Client: What is the target, and which sequences do we begin with?

Consultant: The target is a Syntaxin 6/10/61 N-terminal domain-containing protein from Eurotiomycetidae, and the binder is a 72-residue minibinder.

Target sequence: MEANGDPFLQVQADILSTLNTTRPLFSSYQRIRSLATSPTNPELLQAREELESTLQELSTDLEDLVSSVRVVENDPYRYGIELDEVERRRRLVEDVGREIEGMREELQKTVASNIGAGAAPPNSATRRLC

Starting binder sequence: MDRIIIILHLFLLLLLIFRRLRKIFRRLAAAGSDEEEIQIIAEMMQIVKAVKSAFKEEMEEELEEEEEEEEE

The predicted pose of the binder on its target:
Amino acid sequence: MEANGDPFLQVQADILSTLNTTRPLFSSYQRIRSLATSPTNPELLQAREELESTLQELSTDLEDLVSSVRVVENDPYRYGIELDEVERRRRLVEDVGREIEGMREELQKTVASNIGAGAAPPNSATRRLC
Amino acid sequence: MDRIIIILHLFLLLLLIFRRLRKIFRRLAAAGSDEEEIQIIAEMMQIVKAVKSAFKEEMEEELEEEEEEEEE
Repeated sequence: MEANGDPFLQVQADILSTLNTTRPLFSSYQRIRSLATSPTNPELLQAREELESTLQELSTDLEDLVSSVRVVENDPYRYGIELDEVERRRRLVEDVGREIEGMREELQKTVASNIGAGAAPPNSATRRLC
Repeated sequence: MDRIIIILHLFLLLLLIFRRLRKIFRRLAAAGSDEEEIQIIAEMMQIVKAVKSAFKEEMEEELEEEEEEEEE
């Protein structure tokens, strides 16, 4: 309940909340890309632009959070933070960073120009995963 | 509390308020009714009040510690 006592946890929750809203946008982008027949498809361009903006902001804010982790890692005893918590913070920022970069890499991919090669989306490609 | 710890906490609180204010501003720009705008402004005031209170607590704790050290 009282995450307010540690500013790191408050920033963490806020960044994770943004990531949670970004994931469905990313899924929508992937669906639009798989259905688009032209790299200039208006839905594709709009979805890409929205994601690029959101991911850039997340990446910048994450860098600030990473900086706070590095400060604590250099002298955990001085900050009174247990080593388990320091490792948890490091793992968190690395996991979030990996997800953001994975999404940004997918945004660099262009529409497949081979109309008809994926006319019937394969079932194995649907990740309705979990 | 060490002064560097206070600075680290203030940095994180500033990051938090900036992120929340950016979200509030976008929602206000997209608001479609006066009722929606009033609600968004009320939410903004609560965020600022909470962050201001957290900043005040950090500053007062630092000042109290320094005054106690000098009283000897």

Client: How does the starting design sit on the target?

Consultant: Its main contacts come from helix 1, which lies against helical stretches of the target. Leucines at binder positions 8, 12, 13, 15 and 16 and Phe11 form a greasy strip that meets target residues such as Pro7, Phe8, Val11 and Ser68. Ile4 and Ile5 rest on target Tyr79. Further along, binder Arg19, Arg20, Arg22, Lys23 and Arg26 face a target surface rich in acid: Asp14, Glu57 and Asp61. At the near end, binder Asp2 pairs with target Arg78.

Client: How firm is all this?

Consultant: Every structure and every verdict here comes from computation; no binding has been measured.

Client: Take H9T/R22E first. Both positions are on helix 1. What happens?

Consultant: Predicted affinity increases by a large margin, and both swaps carry forward. His9 packs on target Pro7, while Thr9 only grazes it. Arg22 forms a salt bridge with target Asp61; Glu22 instead places a negative charge near Glu57 and Asp61. Neither change looks favorable on its face. Elsewhere, binder Lys52 on helix 2 gains a salt bridge with target Asp64, which may help, but the contacts don't really account for the size of the gain, and the two swaps can't be separated.

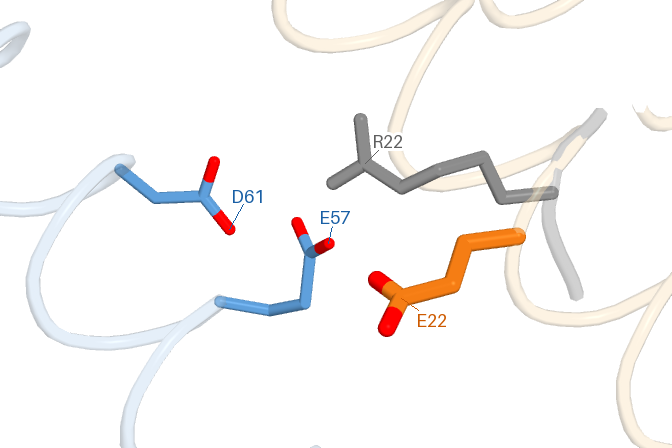
R22E beside target Glu57 and Asp61, with the old side chain in gray, the new one in orange and the target's residues in blue. In every panel, a dashed line is a polar contact in that particular model; the discussion ignores those that don't recur across predictions.

Client: With those two in the working design, what does L63N do on helix 2?

Consultant: It is predicted to destabilize the complex severely, so Leu63 stays. Leu63 packs on target Arg70, Val71 and Asn74. With Asn63 the prediction settles on no reliable pose, so its new contacts can't be read. A likely reason is that a polar side chain is a poor replacement for a greasy one beside Val71.

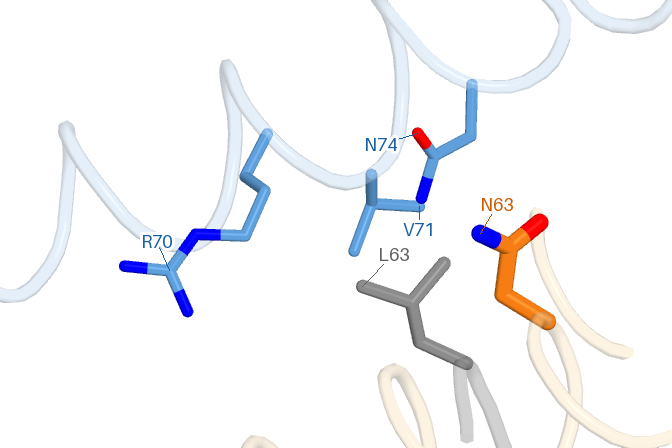
L63N near target Arg70, Val71 and Asn74.

Client: And R19L, back on helix 1?

Consultant: This candidate is far inferior by the score, and the working design is unchanged. Arg19 does a lot of work: it forms salt bridges with target Asp14 and Asp61, hydrogen-bonds to Thr18 and to the backbone of Asp14, and packs against Ile15. No dependable placement emerges for Leu19. Leucine has no charge to offer the two aspartates, which probably matters here.

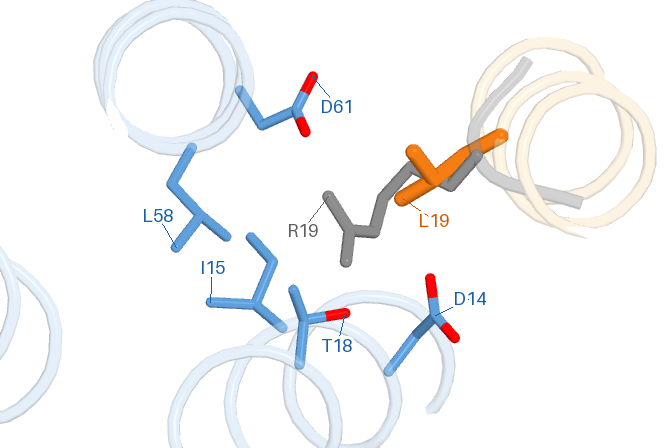
R19L laid onto the earlier design's pose, near target Asp14, Ile15, Thr18, Leu58 and Asp61.

Client: Next is R20Q/E67M, one swap on each helix. How does the pair fare?

Consultant: It gives a plain predicted gain, and both swaps join the working design. The contacts say little about why. In the working design Arg20 makes only light contact with target Asp14, and Gln20 does the same. Glu67 brushes target Asn74, as does Met67. Both positions seem to sit at the edge of the interface, where a change of charge is tolerated, but which swap brings the gain is unknown.

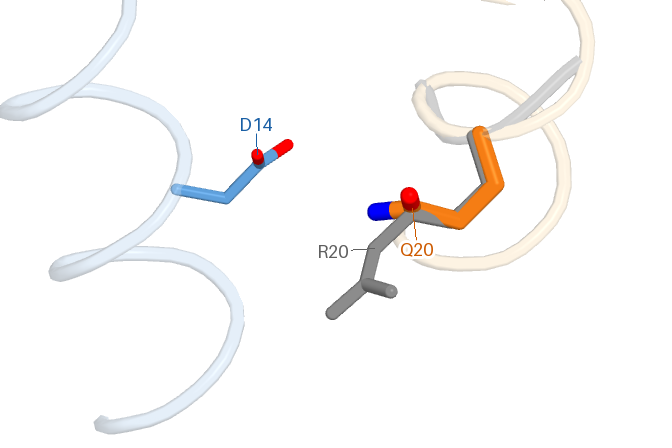
R20Q beside target Asp14.

Client: What about F11R/L16N, both on helix 1?

Consultant: The pair is expected to be a much weaker binder, and it is dropped. Phe11 packs on target Asp64, and Leu16 on Gln10 and Val11. The model offers no trustworthy pose for Arg11 or Asn16. Replacing two greasy residues with polar ones may strip too much from the middle of the strip, though the pair doesn't show which loss counts more.

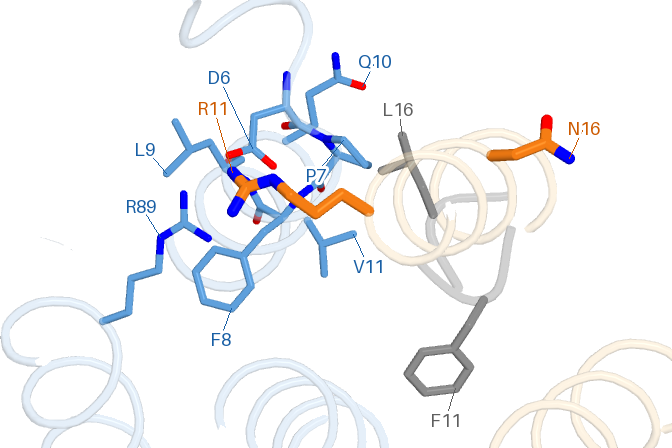
F11R and L16N laid onto the earlier design's pose, with target Pro7, Phe8, Gln10 and Val11 among the residues drawn.

Client: Then M1L/I5Q, at the start of the binder?

Consultant: There is a large predicted loss, and the working design stands. Met1 only skims target Arg78, whereas Ile5 packs on Arg78 and Tyr79. Neither replacement is placed with confidence. The polar Gln5 may suit the Tyr79 ring less well than isoleucine, but the blame can't be assigned from a double swap.

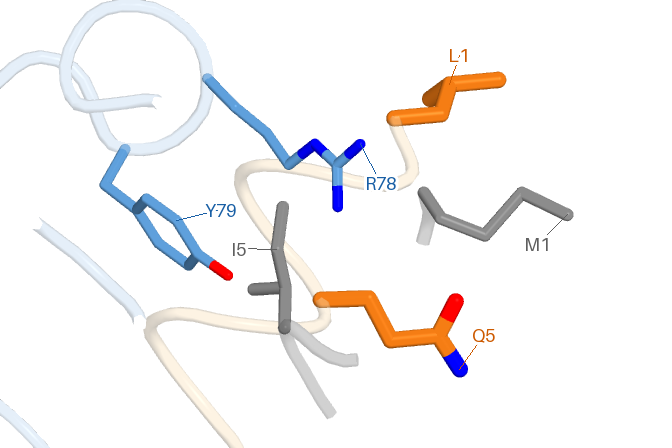
M1L and I5Q laid onto the earlier design's pose, near target Arg78 and Tyr79.

Client: How does F11H/K56N compare with the working design?

Consultant: It is far inferior by the score and is not kept. The binder also shifts to a different pose. Phe11 gives up its packing on target Asp64, and His11 merely grazes Ser28. Lys56 has a salt bridge with Asp64, but Asn56 holds no steady contact with the target. Losing the lysine's positive charge could weaken the grip on Asp64, although either swap might be behind the shift.

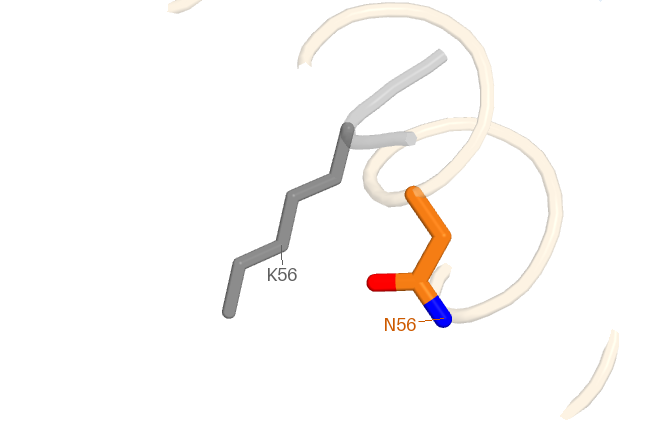
K56N, with the old binder laid onto the new pose; no target residue is close enough to be drawn.

Client: Same two positions, different residues: F11V/K56W?

Consultant: Predicted affinity decreases sharply again, and the candidate is set aside. The old contacts are the same, Phe11 packing on target Asp64 and Lys56 paired with it, and the new side chains have no reliable pose. Val11 is greasy but smaller than phenylalanine, and Trp56 is large but uncharged. Either difference could contribute.

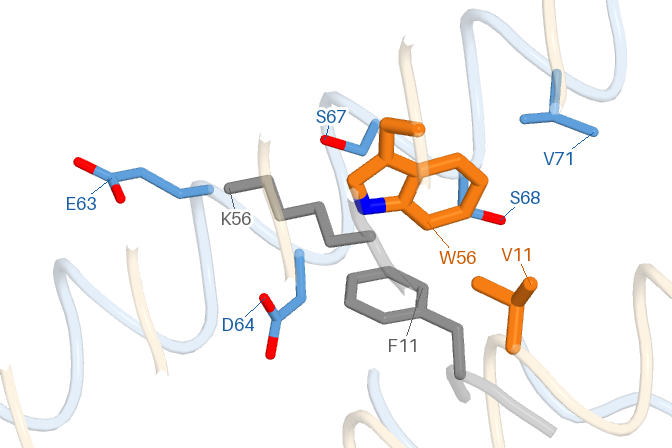
F11V and K56W near target Glu63, Asp64, Ser67, Ser68 and Val71.

Client: K52N is a single swap on helix 2. What does it do?

Consultant: It is predicted to destabilize the complex, by a plain rather than a large amount, so Lys52 remains. Lys52 forms a salt bridge with target Asp64; Asn52 touches that residue only lightly. Ile4 picks up packing on Tyr79, which evidently doesn't make up the difference. The missing positive charge is the likeliest reason.

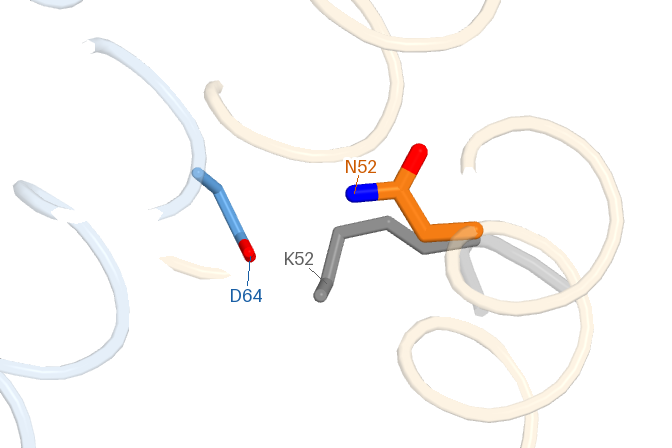
K52N beside target Asp64.

Client: And I4E/L16H on helix 1?

Consultant: A much weaker binder is expected, and the working design holds. Ile4 packs on target Val71 and Arg78, and Leu16 on Gln10 and Val11. Neither new side chain has a pose worth reading. Glu4 could in principle attract Arg78, so charge alone doesn't explain the result; the more polar His16 beside Val11 may be part of it.

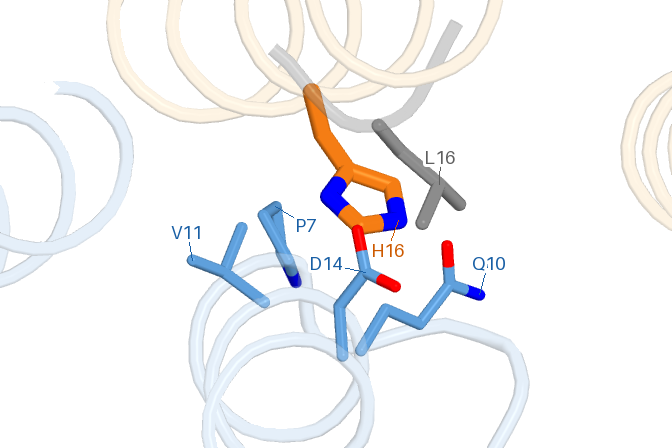
L16H near target Pro7, Gln10, Val11 and Asp14.

Client: L13V/L63F trades greasy residues for greasy residues. Where does it land?

Consultant: It comes out level with the working design, which therefore stays as it is. Val13 still packs on target Pro7, as Leu13 does. Phe63 keeps the packing of Leu63 on Arg70, Val71 and Asn74. Ile4 loses its packing on Arg78, and Glu66 its hydrogen bond to Asn74. Keeping both side chains greasy probably preserves most of the fit.

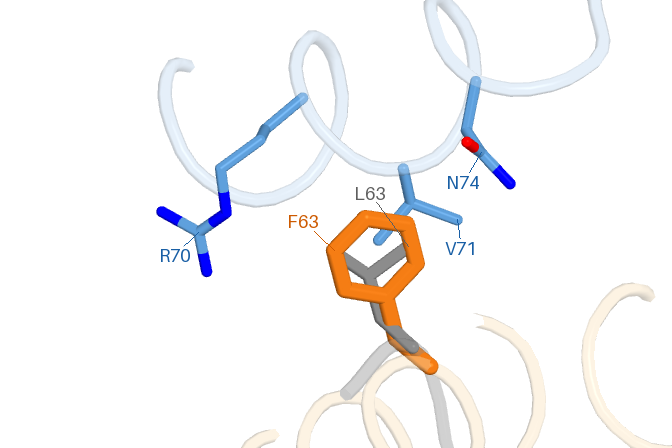
L63F near target Arg70, Val71 and Asn74.

Client: What does L16H/R19I do?

Consultant: The score puts it far below the working design, and neither swap is adopted. Leu16 packs on target Gln10 and Val11, while Arg19 holds Asp14 and Asp61 through salt bridges and Thr18 through a hydrogen bond. The replacements can't be placed reliably. Ile19, being uncharged, can't pair with the aspartates, which is probably one part of the loss.

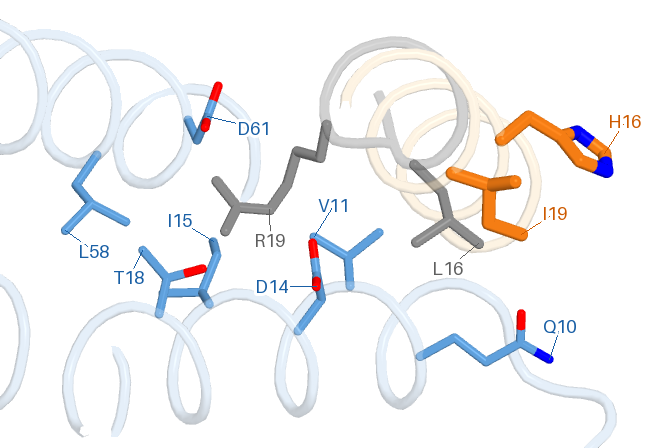
L16H and R19I laid onto the earlier design's pose, near target Gln10, Val11, Asp14, Thr18 and Asp61.

Client: R19Y/E22Y puts two aromatics on the same helix. Is that a stronger or a weaker binder?

Consultant: Much weaker, by prediction, so Arg19 and Glu22 both stay. Arg19 has the same salt bridges and hydrogen bonds as before. Glu22 packs on target Glu57 despite the like charges of Glu57 and Asp61 nearby. No confident position is found for either tyrosine. Tyr19 can hydrogen-bond but lacks arginine's positive charge, a plausible weakness against two aspartates.

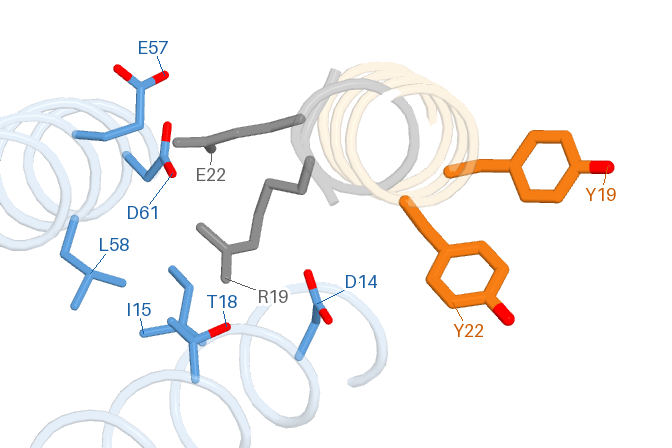
R19Y and E22Y laid onto the earlier design's pose, near target Asp14, Thr18, Glu57 and Asp61.

Client: And T9Y/F18Q?

Consultant: This brings a large predicted loss, and the working design is retained. Locally the picture looks favorable: Thr9 only grazes target Pro7, while Tyr9 packs on it, and Gln18 lightly touches Asp61 where Phe18 has no steady contact. Leu15 also gains packing on Asp64. But Lys52 and Lys56 both lose their salt bridges with Asp64, and Met59 its packing on Ser67. Those lost charge pairs may outweigh the local gains.

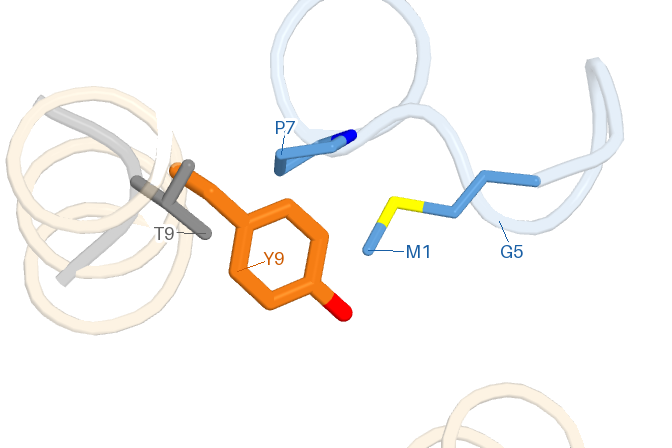
T9Y near target Met1, Gly5 and Pro7.

Client: Turning to helix 2, how does M59S fare?

Consultant: It is far inferior by the score, and Met59 is kept. That methionine packs on target Ser67 and Val71. Ser59 has no pose that can be relied on. Serine is small and polar, so it probably can't fill the space or cover Val71 as methionine does.

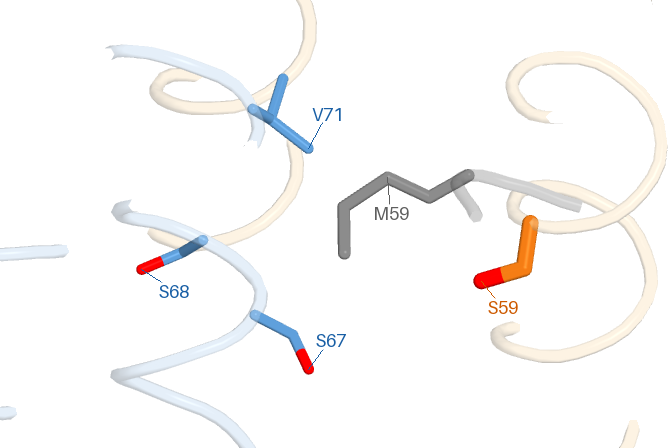
M59S laid onto the earlier design's pose, near target Ser67, Ser68 and Val71.

Client: L12Y/E66G changes one residue on each helix. The outcome?

Consultant: The complex is predicted to be strongly destabilized, and both swaps are rejected. Leu12 packs on target Pro7, Phe8 and Ser68. Glu66 hydrogen-bonds to Asn74 and forms a salt bridge with Arg78. The new residues are not confidently placed. Gly66 has no side chain to make those polar contacts, and Tyr12 is bulkier than leucine; the pair doesn't tell these effects apart.

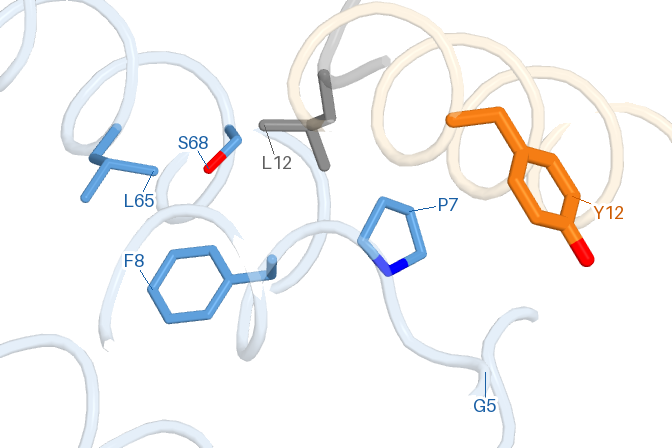
L12Y laid onto the earlier design's pose, near target Pro7, Phe8, Leu65 and Ser68.

Client: What about I4G, a single swap near the start of helix 1?

Consultant: It is predicted to stabilize the complex, a plain gain, and Gly4 enters the working design. Ile4 packs on target Val71 and Arg78, whereas Gly4 only skims Arg78 and Tyr79. Ile5 loses packing on Arg78, and Glu60 a hydrogen bond to Ser67. In return, Leu15 packs on Asp64 and Glu62 forms a salt bridge with Arg78, while Glu66 comes near the like-charged Asp75. The new salt bridge may help, but the contacts don't settle the matter.

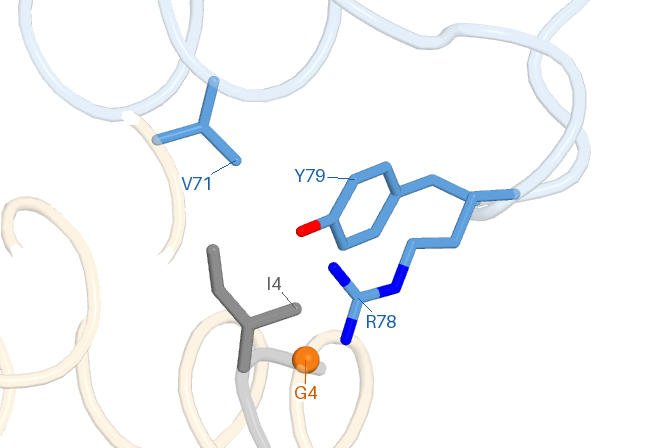
I4G near target Val71, Arg78 and Tyr79.

Client: Which design is best overall, then?

Consultant: The one carrying H9T, R22E, R20Q, E67M and I4G. It is far superior to the starting design by the score, and its predicted interface is confident.

Final binder sequence: MDRGIIILTLFLLLLLIFRQLEKIFRRLAAAGSDEEEIQIIAEMMQIVKAVKSAFKEEMEEELEEEMEEEEE

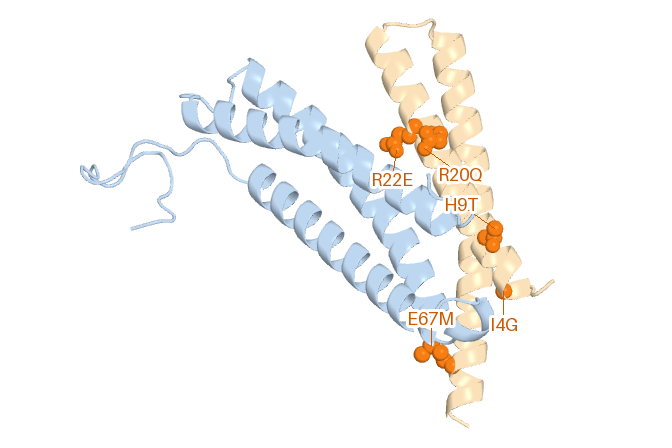
The whole final complex, with the target in pale blue, the binder in pale orange and the side chains that differ from the start as orange spheres.

Client: What does this target want from a binder?

Consultant: The predictions favor three things. The first is a greasy strip. Binder Leu12, Leu13, Leu15 and Leu16 cover target Pro7, Phe8 and Val11, while Met59 and Leu63 cover Val71. Single swaps to a polar residue at 59 and 63 are costly, whereas phenylalanine at 63 and valine at 13 together cost nothing clear. Asn or His at 16 appears only in losing pairs, as do Arg, His and Val at 11, so keeping Leu16 and Phe11 is prudent rather than proven.

The second is positive charge facing the target's acids. Arg19, between Asp14 and Asp61, is the clearest case: leucine alone fails badly there, and isoleucine and tyrosine fail in pairs. Lys52 matters for Asp64, and Lys56 probably does too, though it is only tested alongside changes at 11.

The third is acid near target Arg78, supplied by binder Asp2, Glu62 and Glu66. The only test of Glu66 is tied to L12Y, so its own weight is uncertain.

Client: And what should a designer avoid?

Consultant: Polar replacements in the greasy strip, and uncharged ones at 19 or 52. It also pays not to judge by local contacts alone. Tyr9 gains packing in a losing pair, while Gly4 gives packing up and is still expected to bind more strongly. Position 4 doesn't need a bulky side chain, and Glu22 is accepted near target acids for reasons the contacts leave open.